# Fitting an antibody to a biotin-binding protein

How does an antibody take hold of a surface where acidic side chains lie among hydrophobic ones? Covering a hydrophobic group is usually favorable, but covering the carboxylate beside it strips away water that the charge would rather keep. That is the problem posed by our target, a biotin-binding protein from Alphaproteobacteria, or possibly one domain of it.

The target sequence: MTDIMIPNLGNEISEAEITEWLVGIGEEVEEGDVVLLISTTKTALEIEAPVSGKISQINFSEGDLVQIGDVVGQIE

The binder is an antibody Fv, made of heavy-chain and light-chain variable domains, and it starts as: VH: QVQLVQSGAEVKKPGASVKVSCKAFGYTFTRSFIHWVRQAPGQGLEWVGWIYPKIGLTRYAQKFQGRVTMTRDTSISTAYMELSRLRSDDTAVYYCARSTRKKPRVLTSWGQGTMVTVSS VL: DIQMTQSPSSVSASVGDRVTIACQASQYISKKLNWYQQRPGKAPQLLIYAASKLASGVPSRFSGSGSGTDFTLTINSLQPEDFATYYCQQFQFEGSTFGGGTKLEIK

Predicted complex (target, then binder):
Amino acid sequence: MTDIMIPNLGNEISEAEITEWLVGIGEEVEEGDVVLLISTTKTALEIEAPVSGKISQINFSEGDLVQIGDVVGQIE
Amino acid sequence: QVQLVQSGAEVKKPGASVKVSCKAFGYTFTRSFIHWVRQAPGQGLEWVGWIYPKIGLTRYAQKFQGRVTMTRDTSISTAYMELSRLRSDDTAVYYCARSTRKKPRVLTSWGQGTMVTVSS
Amino acid sequence: DIQMTQSPSSVSASVGDRVTIACQASQYISKKLNWYQQRPGKAPQLLIYAASKLASGVPSRFSGSGSGTDFTLTINSLQPEDFATYYCQQFQFEGSTFGGGTKLEIK
């Protein structure tokens, strides 16, 4: 079981908005697949699956604010 | 089968604008990214930008920022690239290419290309 | 921007030869590198993604390797239809750049 986390977003940026989940619970992914788009005040960022597996949890909805280090989902 | 069909060749004068279309077939248009890549005669490939059709989100190469606008019409599964203030070194074949949502970095299907010629 | 340097700019080889094409990134890009084949007068086609993964329908004589900044495309047992120009591409979410291309000419 592996956490999907919000990474370091660059200098002076500590939070982002969930723009869109590109996968749902139960969906198979490969390591490196983009699973989530987030937006900062300046840009959008891709969040990648850290491992191959099945999406087991999604902890935030589109439009929610998240911070560096937040666990936004899990892969089993 | 995935297919991207682009609009026909254009001849433009310097200072004009051009709008190239890319109609998508064989997949859900809103579940993929569309990239634009150009190639000047005898030259290599140059990435222009992408659009995510579901929400209209775009990114442009720094070189084109301020001159390019990418849009789409989801009702007809069509992406557009408009390049303004044309100059002779914008003469190129302009390709659209598709990538999937999960692999937005991989250009799996390409349109046939649209030749844009900018001359006096 | 990350610059991609391809070498050689052109190569001539015979059918059956092994050909290796190099691509070097100006910054670390992990395995985020794709290879495309462009035959004369045609749109590019995906050949390799993620440095080493063959795209669907690509013959096994094509292989890719590398990580970080140095990457290679290898064609084993060159065939007449492999006459083309080959491009590497790095791709970050914010932008992408292509290498200058390597033209493969069959003797």

Every structure and binding outcome here comes from computation, and none has been measured. Residues are numbered sequentially along each chain shown, without a standard antibody scheme. Each trial mutates the best design so far, which we call the working design, and is compared with it.

## Basic residues in CDR-H2 and CDR-H3

What happens to binding in the heavy-chain K54Y variant? It is predicted to go down. Neither the starting design nor this variant settles into a reliable position on the target, so contacts cannot tell us why. Removing a positive charge from CDR-H2 may be costly against an acidic partner. Heavy-chain Lys54 stays.

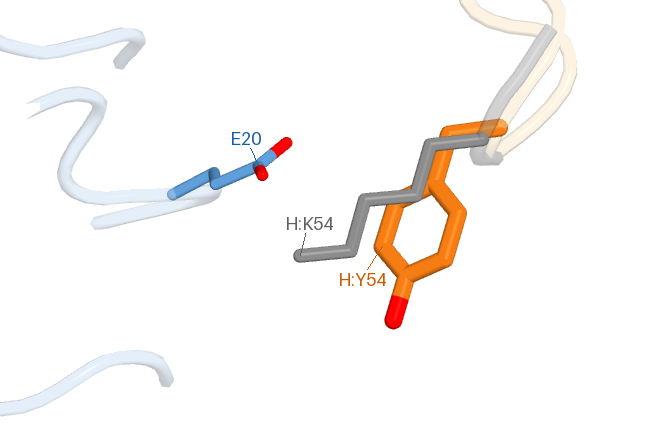
Heavy-chain K54Y is shown with target Glu20, with the old side chain in gray, the new one in orange and the target in blue. These views use one predicted model apiece and draw its polar contacts as dashes; the description keeps to bonds found in a majority of the models.

Help me check this one: is the heavy-chain R101W version a better binder than the working design? No, it is predicted to be a poorer one. Again an aromatic ring replaces a positive charge, now in CDR-H3, and again the placement is too uncertain to interpret. We keep the starting design.

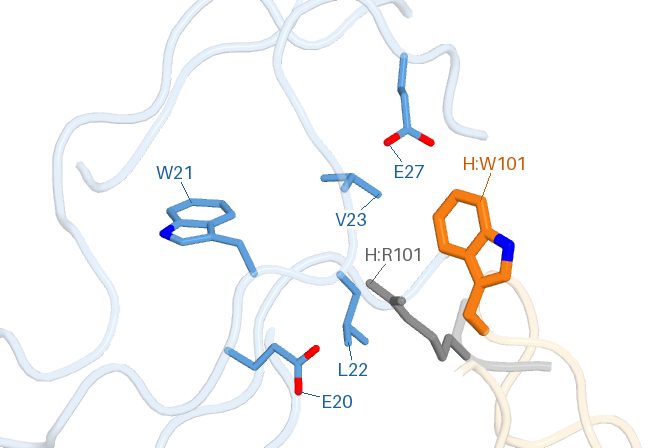
Heavy-chain R101W is shown with target Glu20, Trp21, Leu22, Val23 and Glu27.

True or false: would the heavy-chain R105H variant outperform the working design? True, it is predicted to bind better. The antibody now takes up a well-defined position, with heavy-chain His105 resting against target Glu46 and hydrogen bonding to it. An imidazole can donate a hydrogen bond to a carboxylate, which may help here. We have no dependable picture of the arginine it replaces, though, so we cannot infer a general preference for histidine. R105H enters the working design.

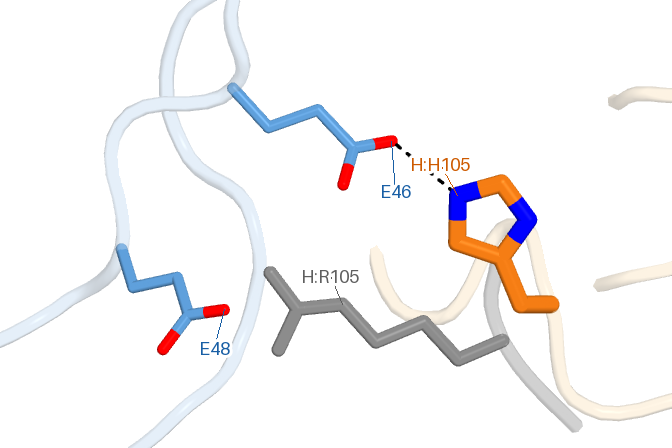
Heavy-chain R105H is shown with target Glu46 and Glu48.

## Around target Val34 and Glu48

Would heavy-chain P104Y, together with light-chain F93N, be expected to bind less well than the working design? Yes, much weaker binding is predicted. Beforehand, heavy-chain Pro104 sits against target Val34, and light-chain Phe93 in CDR-L3 lies on target Ala44 and Glu46. Afterward, the antibody cannot be placed reliably. Tyrosine may be too bulky, or asparagine too small and polar to replace a phenyl ring. We cannot separate the two, and neither is kept.

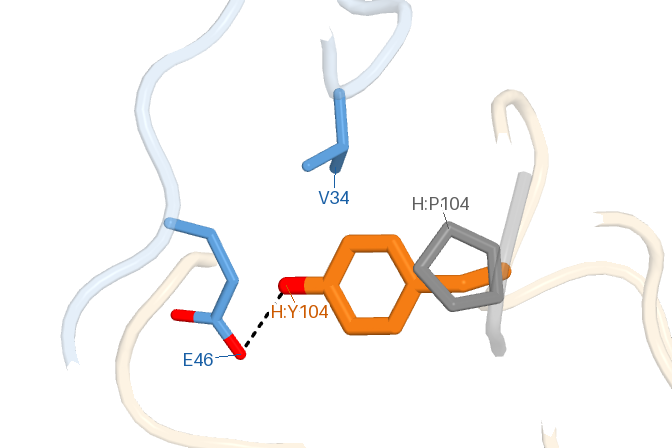
Heavy-chain P104Y is shown with target Val34 and Glu46.

Is heavy-chain P104L expected to increase affinity? Yes, an increase is expected. Like the proline, leucine contacts target Val34, but its surroundings shift. Heavy-chain Phe33 now meets target Leu22 and Leu37, and heavy-chain Trp50 also reaches Leu37. In exchange, heavy-chain Tyr52 leaves target Leu37, heavy-chain Lys102 leaves target Asp33, and heavy-chain Arg59 loses its hydrogen bond to target Thr43. Perhaps an aliphatic side chain without proline's backbone constraint lets the antibody settle onto the hydrophobic patch. We carry P104L forward.

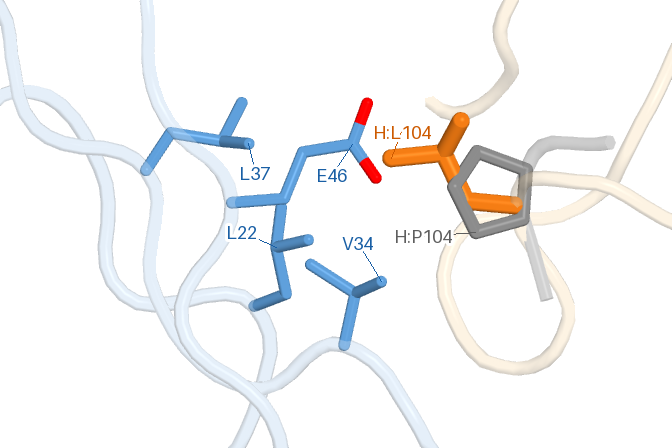
Heavy-chain P104L is shown with target Leu22, Val34, Leu37 and Glu46.

What happens to binding with heavy-chain L57I/H105R? The prediction is that it goes up. In CDR-H2, Leu57 lies against target Thr19, Leu37 and Ala44, which the isoleucine only grazes. In CDR-H3, His105 engages only target Glu46, whereas the restored arginine forms salt bridges to Glu46 and Glu48 and leans on Val34 and Glu48. Light-chain Phe93 also picks up target Leu45.

Why might arginine suit a position where replacing it helped earlier? Its neighbor is now leucine, and the altered loop may present the long, charged side chain more usefully. That remains an inference, since L57I comes with it. Both mutations are kept.

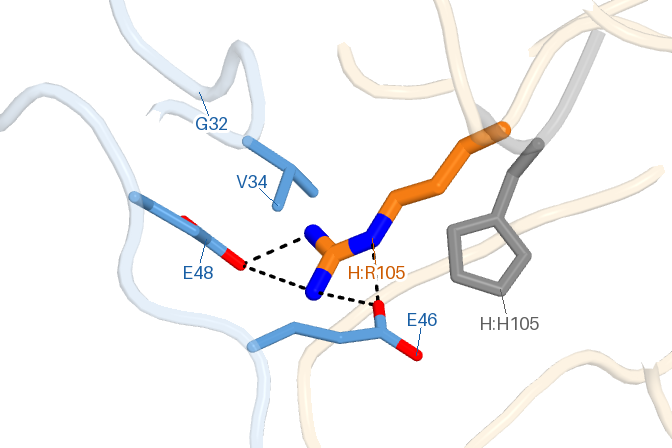
Heavy-chain H105R is shown with target Gly32, Val34, Glu46 and Glu48.

I would welcome your judgment here: does heavy-chain R31D with light-chain Q92G make a better binder than the working design? Yes, it is predicted to be the better binder. At heavy-chain position 31, in CDR-H1, neither side chain has any lasting contact with the target. Light-chain Gln92, in CDR-L3, brushes target Glu48, and the glycine brushes Glu46 and Glu48. Those contacts explain little. Elsewhere, heavy-chain Ile57 closes onto target Leu37 and light-chain Phe93 onto target Pro7, so the benefit may be indirect. Both mutations join the working design.

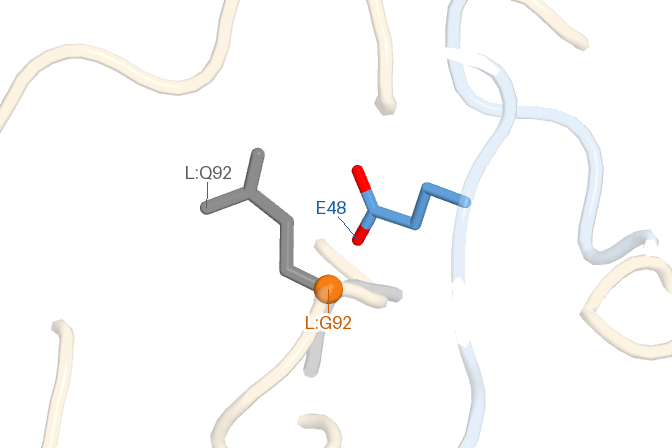
Light-chain Q92G is shown with target Glu48.

## The patch around target Leu37

True or false: would heavy-chain I57Y/T58W outperform the working design? False, it is predicted to underperform. In CDR-H2, Ile57 contacts target Thr19 and Leu37, while tyrosine keeps Thr19 and trades Leu37 for Ser39. Heavy-chain Thr58 skims target Thr43 and Ala44, and the much larger tryptophan skims only Ala44. Light-chain Lys53 gains contact with target Glu30, but the added rings seem to find little hydrophobic surface to cover. We discard the pair.

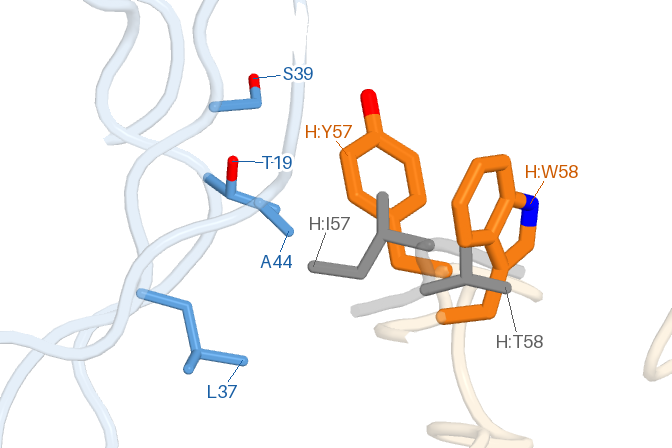
Heavy-chain I57Y/T58W is shown with target Thr19, Leu37, Ser39 and Ala44.

Would weaker binding be expected from heavy-chain F33V with light-chain S30G? Yes, far weaker binding is predicted. Phe33 in CDR-H1 covers target Leu22 and Leu37, whereas the shorter valine holds no contact. In CDR-L1, glycine gives up Ser30's faint touch on target Glu31. New contacts from heavy-chain Ile57 to target Ala44 and light-chain Lys32 to target Glu48 do not compensate. Uncovering the leucines is a plausible cause, although neither mutation is tested alone. The working design stands.

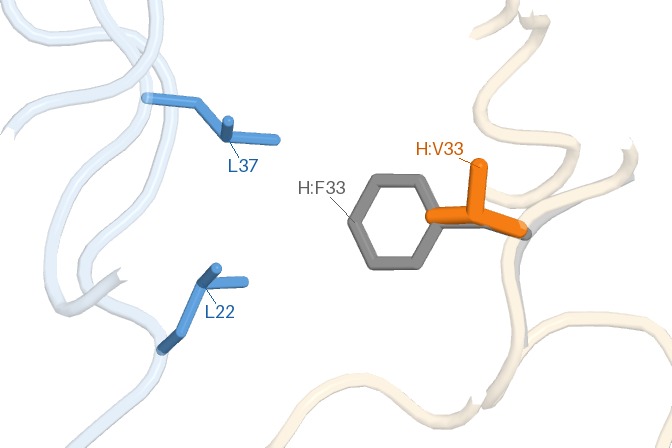
Heavy-chain F33V is shown with target Leu22 and Leu37.

## CDR-L2 and the base of CDR-H3

Is light-chain A55G expected to increase affinity? No, essentially no change is expected. Neither alanine nor glycine at this CDR-L2 position stays in contact with the target, so the methyl group appears to matter little. We retain the alanine.

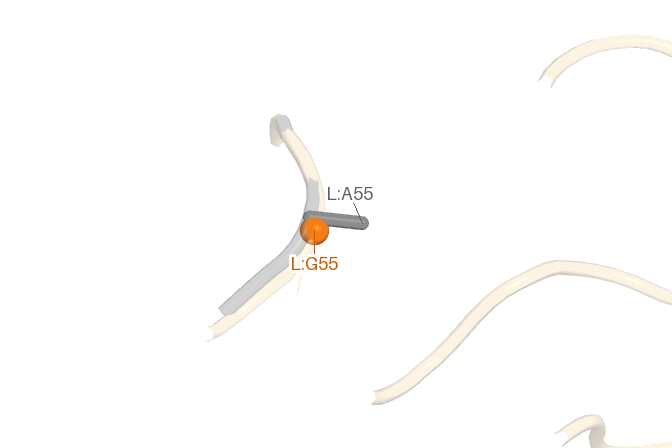
Light-chain A55G is shown with no target residue near enough to draw.

What happens to binding in the heavy-chain T108D variant? It is predicted to stay about where it is. We might fear repulsion from an acidic target, but neither side chain at this CDR-H3 position engages it. The new charge is presumably too far away to matter, and the threonine remains.

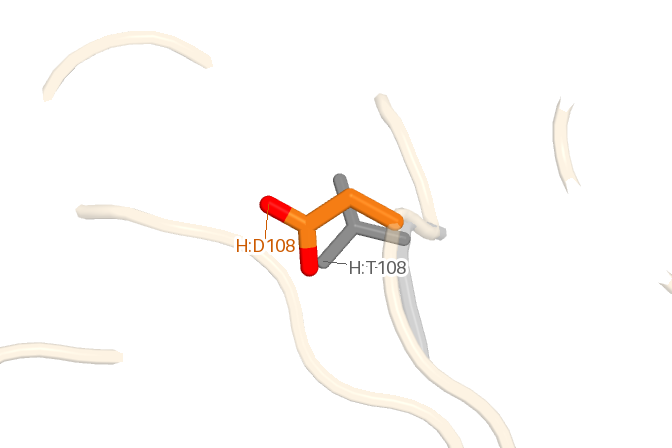
Heavy-chain T108D is shown with no target residue within drawing range.

## The loops facing target Glu46 and its neighbors

Check another with me: is heavy-chain L104P with light-chain K32R a better binder than the working design? No, it is predicted to be a far poorer one. Heavy-chain Leu104 contacts target Val34 and Glu46, while proline keeps only Val34. In CDR-L1, arginine preserves Lys32's salt bridge to target Glu48 and lies more closely against it. Heavy-chain Arg59 stops resting on target Glu46, although heavy-chain Ile57 gains target Ala44. The result agrees with leucine's earlier advantage over proline, but K32R may share the blame. We keep neither.

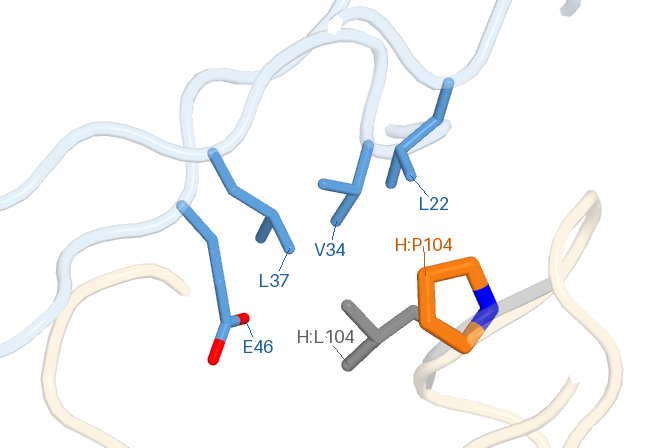
Heavy-chain L104P is shown with target Leu22, Val34, Leu37 and Glu46.

True or false: would heavy-chain Y52N/R59Y outperform the working design? False, its modelled binding is much worse. Tyr52 in CDR-H2 hydrogen bonds to target Glu20 while lying against Glu20 and Leu37, and asparagine retains only the hydrogen bond. In the same loop, Arg59 forms a salt bridge with target Glu46, whereas tyrosine merely grazes Thr43, Ala44 and Glu46. Heavy-chain Lys54, Ile57 and Arg105 also lose some packing, while light-chain Lys53 gains some. A surviving hydrogen bond seems unable to make up for lost surface and charge pairing together. The pair is dropped.

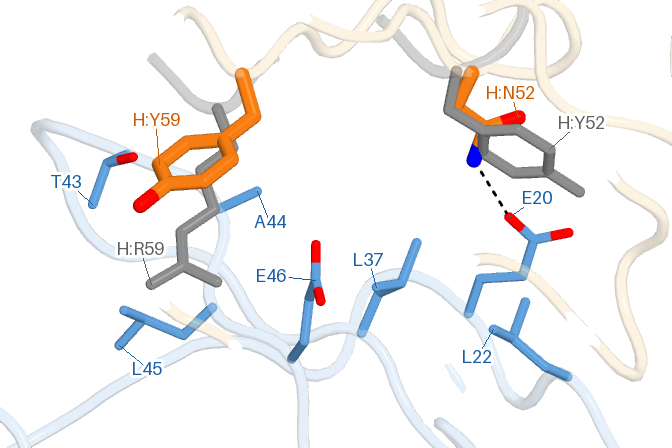
Heavy-chain Y52N/R59Y is shown with target residues including Glu20, Leu37, Thr43, Ala44 and Glu46.

Would heavy-chain K102R/L104W be expected to bind less well? Yes, a large drop is predicted. In CDR-H3, Lys102 only brushes target Glu27 and Asp33, while Leu104 fits against Val34 and Glu46. The variant has no dependable placement at all. Tyrosine at heavy-chain position 104 accompanies the same result, suggesting limited room for an aromatic ring, though each case includes another mutation. The working design is unchanged.

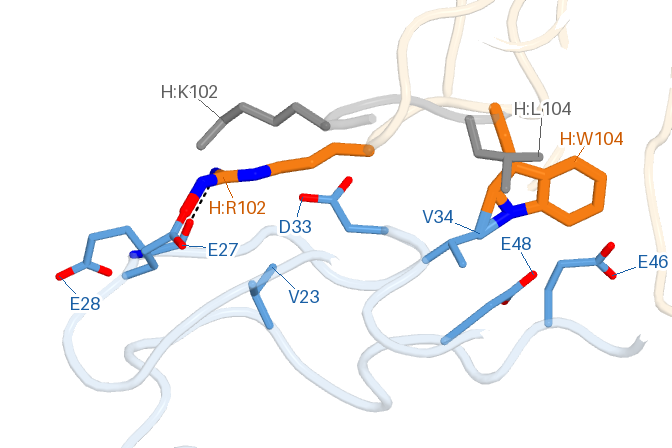
Heavy-chain K102R/L104W is shown with target residues including Glu27, Asp33, Val34 and Glu46.

Is light-chain K32R/F91L expected to increase affinity? No, a decrease is expected. Light-chain Arg32 again keeps the salt bridge to target Glu48 and adds packing there. In CDR-L3, leucine loses Phe91's slight contact with target Glu46. Packing also disappears between heavy-chain Ile57 and target Leu37, heavy-chain Arg105 and target Glu46, and light-chain Phe93 and target Pro7. These conservative-looking mutations may shift how the whole antibody sits, and we leave them behind.

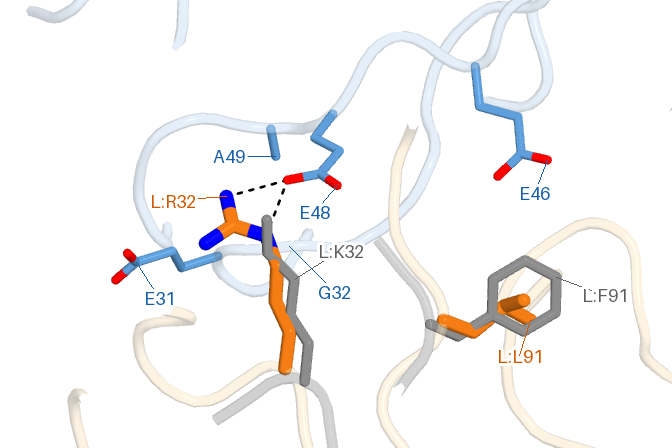
Light-chain K32R/F91L is shown with target Glu31, Gly32, Glu46, Glu48 and Ala49.

What happens to binding with heavy-chain K103R/R105K? It is predicted to fall sharply. In CDR-H3, Lys103 forms salt bridges to target Glu30 and Asp33, but arginine keeps only the bridge to Asp33. Heavy-chain Arg105 bridges target Glu46 and Glu48, while lysine packs similarly but pairs only with Glu48. Heavy-chain Arg101 also loses its hydrogen bond to the backbone of target Trp21, although heavy-chain Ile57 gains target Ala44. Net charge is unchanged, so the reach and shape of each charged group appear to matter. We do not adopt the swap.

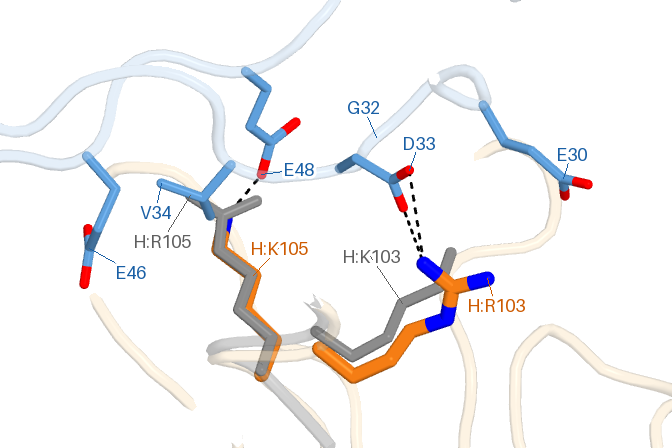
Heavy-chain K103R/R105K is shown with target residues including Glu30, Asp33, Glu46 and Glu48.

## Beside target Thr19 and Asp33

What is your verdict: is the heavy-chain I55F version a better binder than the working design? No, it is computed to be poorer. Ile55 in CDR-H2 rests on target Thr19, and phenylalanine extends that contact to Glu20. The backbone of heavy-chain Thr58 even gains a hydrogen bond to target Thr43. However, heavy-chain Ile57 trades target Leu37 for Ala44. That loss may outweigh the gains, though the contacts do not settle it. The isoleucine stays.

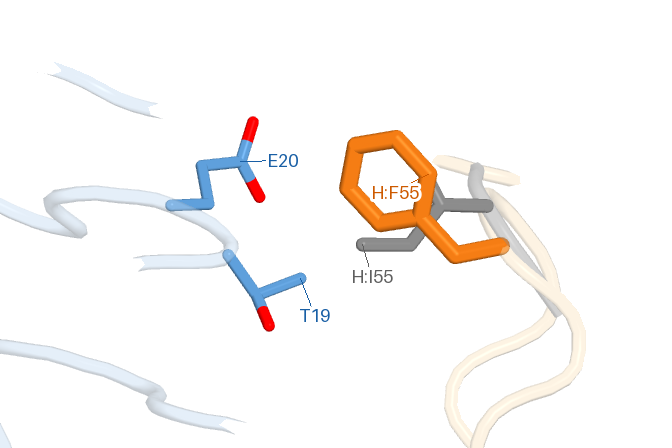
Heavy-chain I55F is shown with target Thr19 and Glu20.

True or false: would light-chain F91R outperform the working design? False, it is predicted to underperform badly. Phe91 in CDR-L3 only skims target Glu46, whereas arginine makes a salt bridge to target Asp33. Light-chain Phe93 loses target Pro7, which hardly accounts for so large a drop. The ring at light-chain position 91 may support the antibody's own loops, a reading that also fits the variant with leucine there. We keep the phenylalanine.

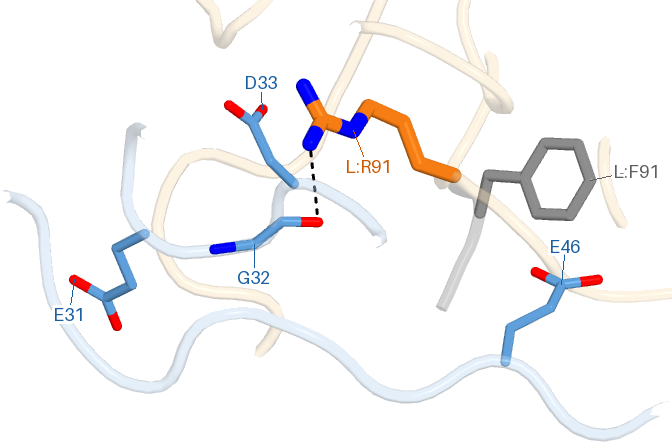
Light-chain F91R is shown with target Glu31, Gly32, Asp33 and Glu46.

## The whole interface

The best design overall carries heavy-chain R31D/L57I/P104L and light-chain Q92G, with heavy-chain position 105 back at its original arginine. It is predicted to bind far better than the starting design, through a confidently modelled interface.

Its sequence: VH: QVQLVQSGAEVKKPGASVKVSCKAFGYTFTDSFIHWVRQAPGQGLEWVGWIYPKIGITRYAQKFQGRVTMTRDTSISTAYMELSRLRSDDTAVYYCARSTRKKLRVLTSWGQGTMVTVSS VL: DIQMTQSPSSVSASVGDRVTIACQASQYISKKLNWYQQRPGKAPQLLIYAASKLASGVPSRFSGSGSGTDFTLTINSLQPEDFATYYCQQFGFEGSTFGGGTKLEIK

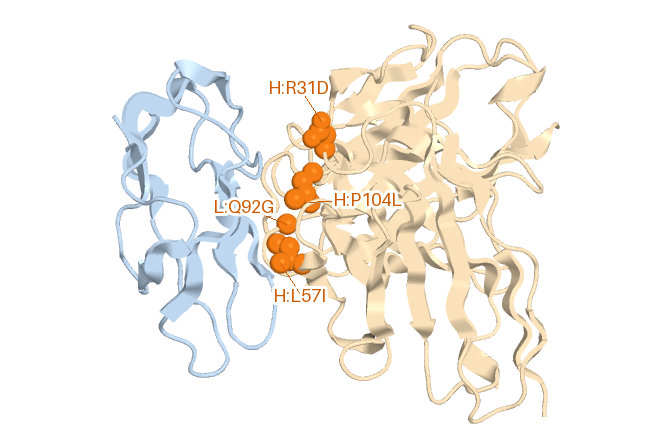
The final complex is shown with the target in pale blue, the binder in pale orange and the side chains that differ from the start as orange spheres.

So what does this target want? The predictions favor a closely fitted cover for its hydrophobic patch. Heavy-chain Phe33 lies over target Leu22 and Leu37, and heavy-chain Trp50, Tyr52 and Ile57 join it around Leu37. Aliphatic side chains suit heavy-chain position 104, where leucine meets target Val34, and positions 55 and 57, where isoleucines meet target Thr19. Light-chain Phe93 adds a ring against target Pro7 and a backbone hydrogen bond to target Glu48.

Around that patch, the predictions favor precisely placed positive charges. Heavy-chain Lys54 and Arg101 pair with target Glu20, heavy-chain Lys103 with Glu30 and Asp33, heavy-chain Arg59 with Glu46, and heavy-chain Arg105 with Glu46 and Glu48. Light-chain Lys32 and Lys53 meet target Glu48 and Glu30, respectively.

And what should we avoid? Bearing in mind that many mutations are tested only in pairs, the predictions disfavor aromatic rings at heavy-chain positions 55, 57 and 104, or in place of the basic residues at 54, 59 and 101. They also disfavor shrinking the existing interface rings, treating lysine and arginine as interchangeable, and giving up light-chain Phe91, even for a new salt bridge.